The target is chorismate mutase from Euryarchaeota.

Target sequence: MDRLSRQKLIIRGQRSLIKEEDTPSIDDVREEIKKIDDAIIQLIVERVNLAEKVLKAKKKANLEINDERQSKIVLERVTELANNYNLDEDTIREIFIKLIEMNIQKQYDLLNKIK

Starting minibinder sequence: MRLTVDELIDSYSIEELLSLARSLSGSFLLEAFRAEDIAEGKSEEVKEKYEEAREKINRFIERKVEEGSFASGSEANEVYLVLFRALAEELERA

All structures and binding outcomes here were predicted by computation, and none was measured in an assay.

## Mutant 1: F33W and R54Q

With F33W and R54Q, predicted binding fell sharply relative to the template (the best design so far, here the starting one). Binder Phe33 had rested against target Glu68, Lys72 and Leu75, and tryptophan reached further, to Ser71 and Ile97. Binder Arg54 had formed salt bridges with target Glu64 and Glu68, whereas glutamine reached only Glu68, without a charge. Losing that pairing may have been costly, but the changes were not separated.

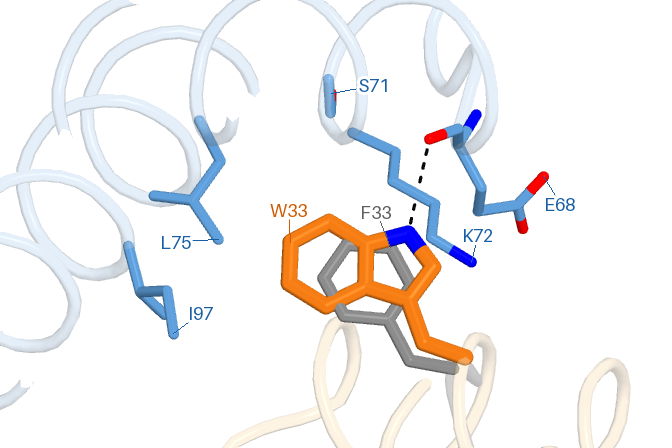
F33W near target Glu68, Lys72, Leu75 and Ile97, with the old side chain gray, the new one orange and target residues blue. These views use one predicted model apiece and draw its polar contacts as dashes; the text counts only contacts that most of the models share.

## Mutant 2: S27R and V65M

Owing to S27R and V65M, the modelled complex weakened. Arg27 replaced a serine hydrogen bond to target Glu101 with salt bridges to Glu94 and Glu101, but came near the positive Lys98. The backbone hydrogen bonds from binder Phe28 and Leu29 to Glu101 also disappeared. Met65 kept valine's contacts with target Tyr108 and Leu111 but lost Asn112. Either change could have been responsible.

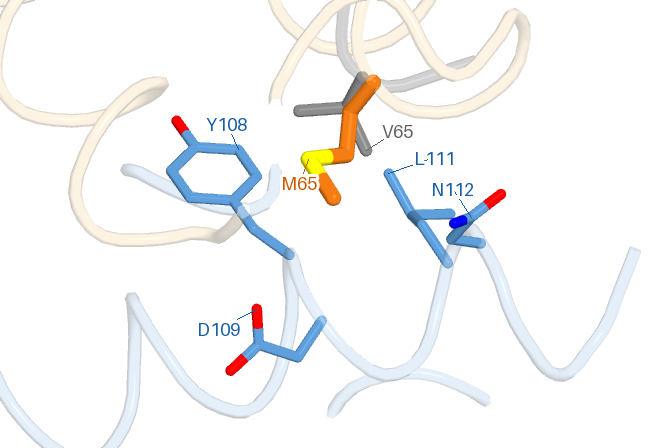
V65M beside target Tyr108, Leu111 and Asn112.

## Mutant 3: E36A and E62R

Given E36A and E62R, the binder was expected to hold the target less strongly. Ala36 could not keep the salt bridge to target Lys72. Binder Glu62 had hydrogen-bonded to the backbone of target Ile65 and leaned on Tyr108, while arginine merely grazed that area. Both positions gave up polar interactions, so both may have contributed.

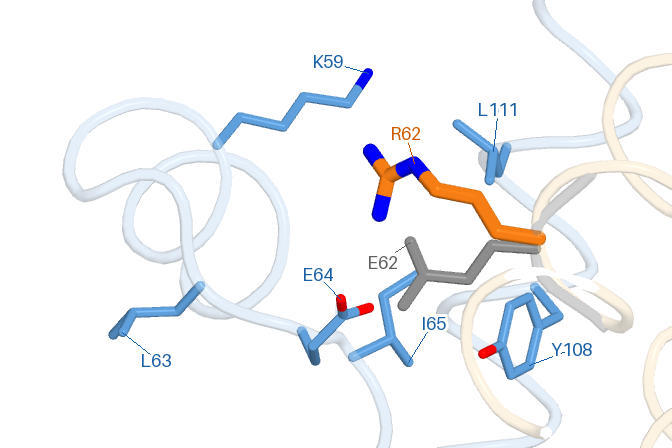
E62R near target Glu64, Ile65, Tyr108 and Leu111.

## Mutant 4: I61V

I61V greatly weakened predicted affinity. Ile61, in the binder's fourth helix, had sat against target Tyr108, and valine, shorter by one carbon, hardly reached it. Binder Phe33 also lost touch with target Glu68. The size of the effect suggested that this spot depended on a close hydrophobic fit.

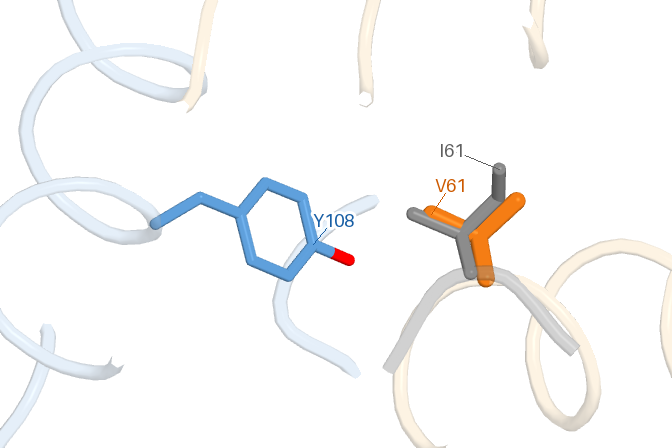
I61V next to target Tyr108.

## Mutant 5: L29F and L30A

With L29F and L30A in place, the template was roughly matched as a predicted binder, and it was kept. Binder Leu29 had lain against target Ile97, Ile100 and Glu101. Phenylalanine shifted to Ser71, Ile100 and Ile104, while Ala30 gave up leucine's contact with Ile97. Hydrogen bonds from binder residues 27 to 29 to target Glu101 were lost, but the ring's new packing may have compensated.

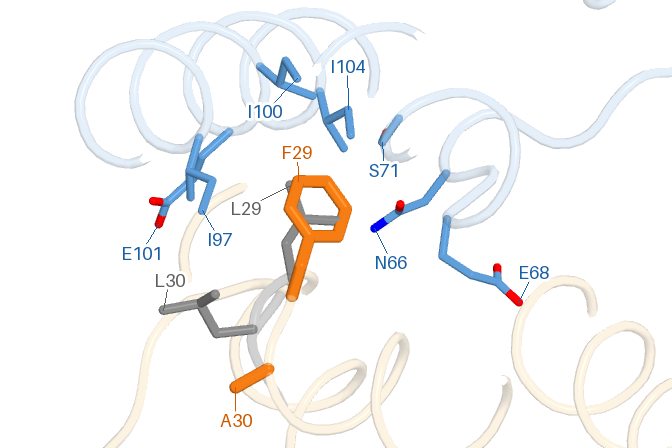
L29F and L30A near target Ser71, Ile97, Ile100, Glu101 and Ile104.

## Mutant 6: N58Q

Applied to the template, N58Q disfavored binding in the model. Binder Asn58 had hydrogen-bonded to both the backbone and side chain of target Asn66. The longer glutamine kept the backbone bond but exchanged the other for one to Glu68. Binder Glu62 and Tyr80 also lost interactions with target Tyr108, so the extra length may have disturbed the surrounding fit.

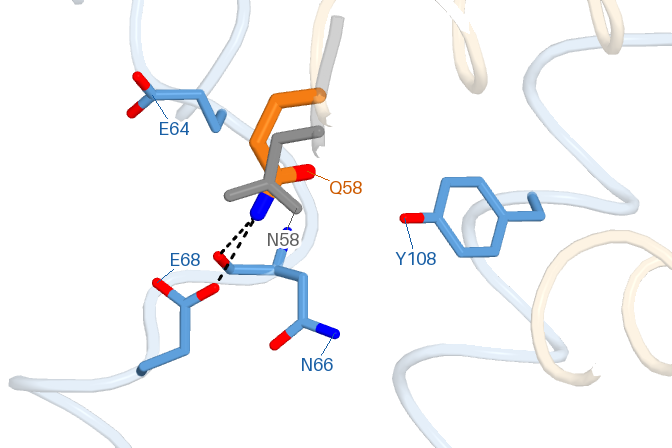
N58Q among target Glu64, Asn66 and Glu68.

## Mutant 7: S74R

With S74R, predicted binding went up, and this mutant became the template. Ser74, in the binder's fifth helix, had only brushed target Gln105, whereas arginine lay against it. No salt bridge appeared, so the gain plausibly came from the longer side chain covering more surface.

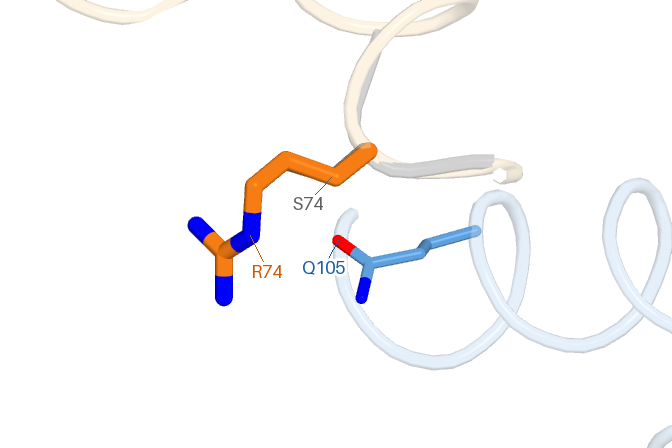
S74R beside target Gln105.

## Mutant 8: E36R

Owing to E36R, the predicted complex weakened compared with the new template. Binder Glu36 had paired with target Lys72. Arginine broke that salt bridge and brought a positive charge near target Arg69, and binder Asn58 lost its hydrogen bonds to target Asn66. This basic patch appeared to prefer an acidic partner, consistent with the earlier result involving E36A.

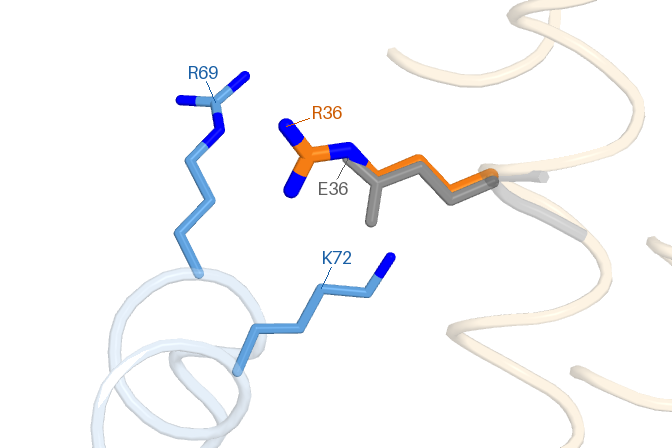
E36R facing target Arg69 and Lys72.

## Mutant 9: F28Y

Carrying F28Y, the binder was predicted to bind less strongly. Binder Phe28 had contacted target Glu101 and Ile104, while tyrosine touched only Glu101. The backbone hydrogen bonds from binder positions 28 and 29 to Glu101 went too, as did those from Asn58 to target Asn66. The added hydroxyl was probably hard to accommodate in this partly hydrophobic site.

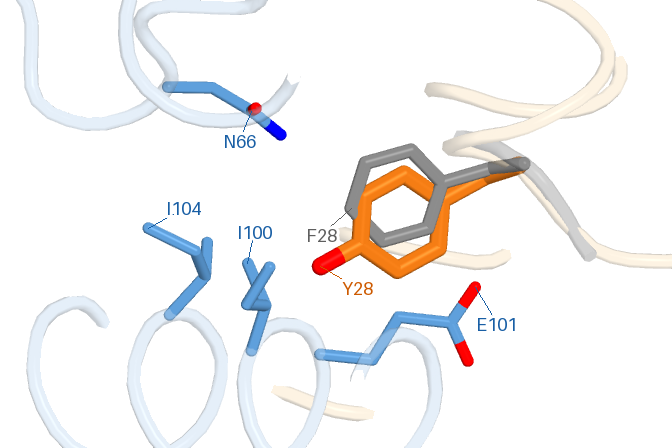
F28Y near target Asn66, Ile100, Glu101 and Ile104.

## Mutant 10: F33A

F33A cut computed affinity severely. In the template, Phe33 on the binder's third helix covered target Lys72 and Leu75, and alanine made no lasting contact. The ring likely supplied important packing against the leucine and the hydrocarbon part of the lysine.

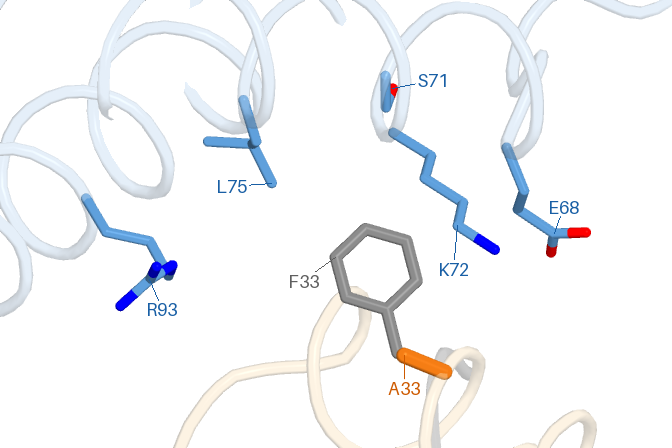
F33A opposite target Ser71, Lys72 and Leu75.

## Mutant 11: L29D

Once L29D went in, the template was by far the better predicted binder. Aspartate lost leucine's packing with target Ile97 and Ile100 and put a negative charge beside Glu101. The backbone hydrogen bonds to Glu101 from binder positions 28 and 29 also vanished. Repulsion and lost hydrophobic contact probably acted together.

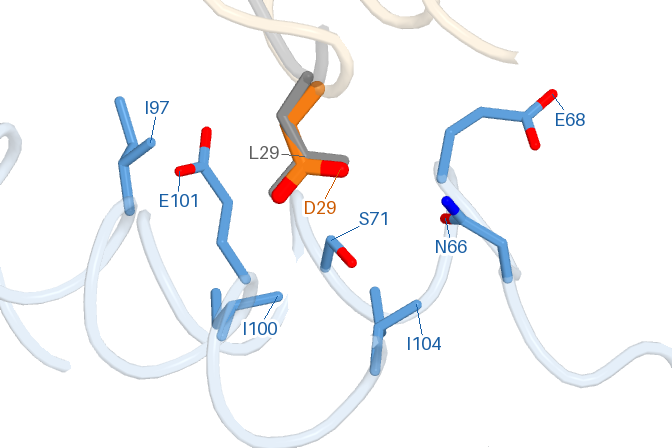
L29D near target Ile97, Ile100 and Glu101.

## Mutant 12: R74N

Applied to the template, R74N disfavored modelled binding, so Arg74 stayed. Asparagine still lay against target Gln105, and the contacts alone did not explain the decline. Since arginine had also outdone serine, its length or charge may have mattered.

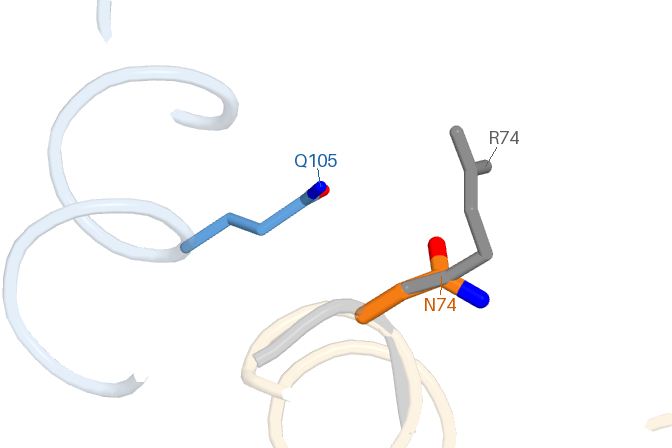
R74N beside target Gln105.

## Mutant 13: R54A and E62Q

With R54A and E62Q, predicted binding dropped steeply. Ala54 lost the salt bridges to target Glu64 and Glu68. Gln62, although close to glutamate in shape, lost the hydrogen bond to the backbone of target Ile65 and only skimmed Tyr108. As in the first mutant, a large decline accompanied the removal of binder Arg54, but again a second change shared the suspicion.

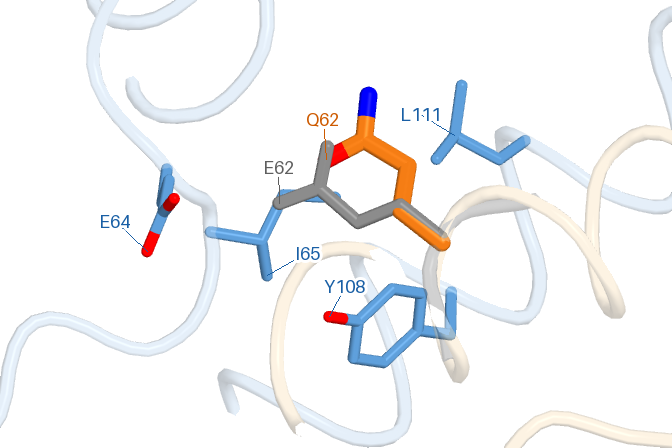
E62Q near target Ile65, Tyr108 and Leu111.

## Mutant 14: E66I

After E66I, the modelled complex held about as well as before, and the template was retained. Binder Glu66 had made no persistent contact, while isoleucine reached target Leu111 and Lys115. Meanwhile, the backbone hydrogen bond from binder Phe70 to target Asn112 was lost. Extra packing at this edge seemed to offer little net benefit.

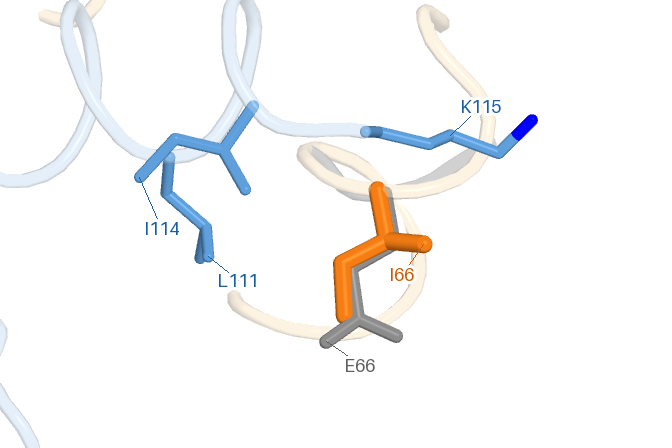
E66I near target Leu111, Ile114 and Lys115.

## Mutant 15: G73Y

With G73Y, the binder was expected to bind far less strongly. Gly73, in the binder's fifth helix, had made a backbone hydrogen bond to target Asp109. The mutant could not be placed reliably on the target, so its contacts were unknown. A likely reading is that this close approach left no room for a ring.

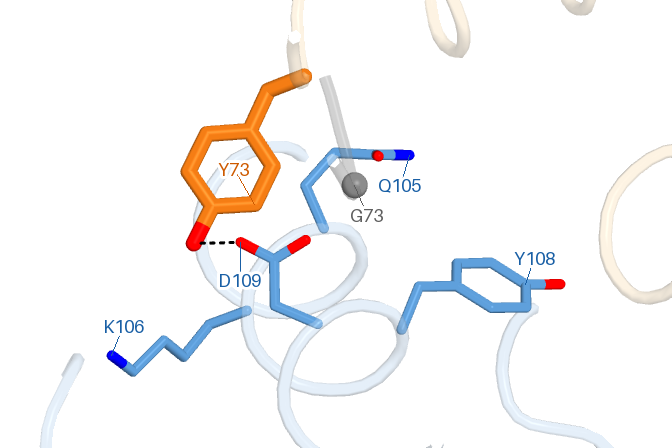
G73Y near target Gln105, Tyr108 and Asp109.

## Mutant 16: Y80G

Y80G left predicted affinity about where it was, and the template stayed. Binder Tyr80 had touched target Asn66 and Tyr108 and hydrogen-bonded to the latter, none of which glycine preserved. Binder Phe28 picked up contact with Asn66, perhaps making up some of the loss. Despite looking well connected, the tyrosine appeared dispensable.

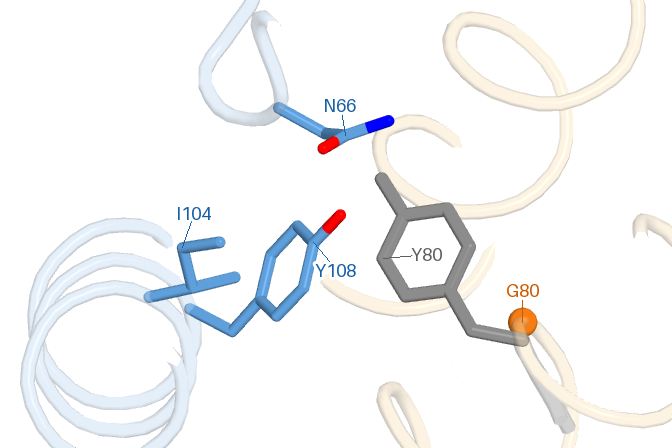
Y80G near target Asn66, Ile104 and Tyr108.

## Mutant 17: N58S and S72Y

With N58S and S72Y, the template was much the better predicted binder. The mutant had no trustworthy bound arrangement, so any explanation was tentative. Serine may have been too short to reproduce binder Asn58's hydrogen bonds to target Asn66. Tyrosine may have crowded the binder loop where Ser72 had lightly touched target Asp109 and Asn112.

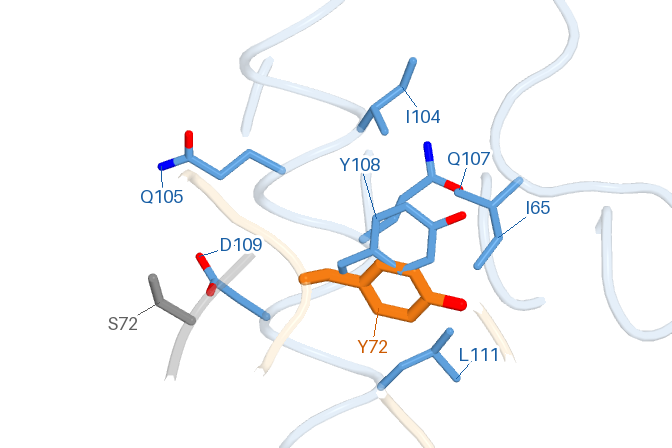
S72Y, with the mutant laid onto the earlier design's pose, near target Gln105, Tyr108 and Asp109.

## Mutant 18: L29Q and R54N

Applied together, L29Q and R54N strongly disfavored computed binding. Gln29 kept contact with target Ile100 and Glu101 and added a hydrogen bond to Ser71, but lost Ile97. Asn54 offered a hydrogen bond to target Glu68 in place of the salt bridges to Glu64 and Glu68. Neutral amides seemed poor substitutes for hydrophobic packing and charge pairing, though their separate costs were unknown.

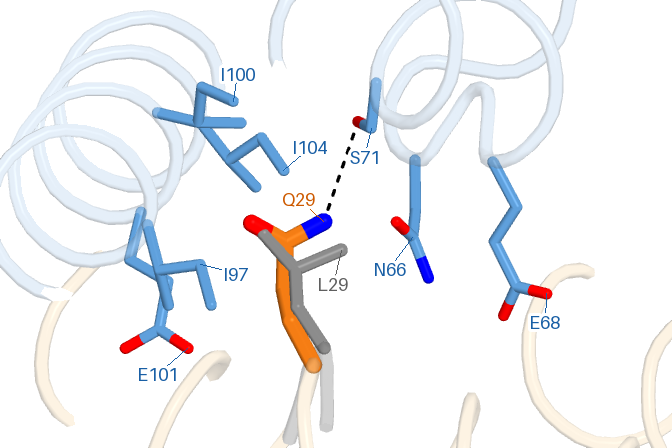
L29Q near target Ser71, Ile97, Ile100 and Glu101.

## Mutant 19: L30K and Y80L

With L30K and Y80L, predicted binding rose, and this mutant became the template. Lys30 kept leucine's contact with target Ile97 and added a salt bridge to Glu94, as suits a hydrocarbon chain with a charged tip. Leu80 still rested against target Tyr108, without tyrosine's hydrogen bond or its contact with Asn66. Binder Glu36 and Glu51 also gained salt bridges to target Arg69. Neither change was tried alone, so the credit belonged to the pair.

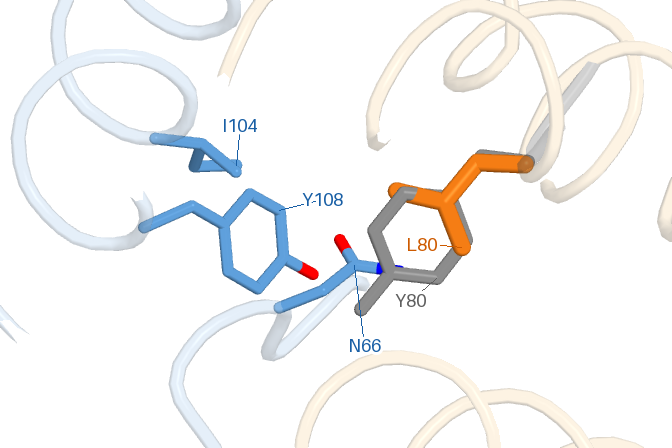
Y80L near target Asn66, Ile104 and Tyr108.

## What the predictions favored

The last mutant was the best overall, carrying L30K, S74R and Y80L. It was predicted to bind far better than the starting design, and its interface was modelled with confidence.

Final sequence: MRLTVDELIDSYSIEELLSLARSLSGSFLKEAFRAEDIAEGKSEEVKEKYEEAREKINRFIERKVEEGSFASGREANEVLLVLFRALAEELERA

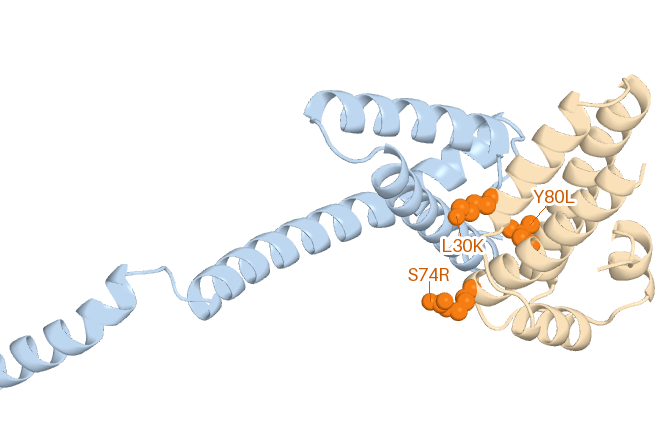
The whole final complex, with the target pale blue, the binder pale orange and the side chains that differ from the start as orange spheres.

The predictions favored well-fitted hydrophobic side chains at the center of the interface. Single changes gave the clearest support to binder Phe33 against target Lys72 and Leu75, Ile61 against Tyr108, Leu29 against Ile97 and Ile100, and Phe28 against Ile104. Position 29 also accepted phenylalanine when paired with L30A, and position 80 did not need an aromatic ring.

Around that center, they favored complementary charges: binder Glu36 facing target Arg69 and Lys72, Arg54 facing Glu64 and Glu68, and Lys30 reaching Glu94. The evidence for the last two came only from paired changes, as did that for keeping Glu62 by the target's Ile65 backbone. Asparagine was preferred at binder position 58, opposite target Asn66. Arginine was preferred at 74, although its contact with target Gln105 was not evident in the final model. Glycine suited position 73, where the binder backbone met target Asp109.

The things to avoid, by these predictions, were shortening Phe33 or Ile61, adding a hydroxyl to Phe28, lengthening Asn58 and putting bulk at Gly73. The same went for like charges, whether an acid at binder position 29 beside target Glu101 or a base at 36 beside target Arg69.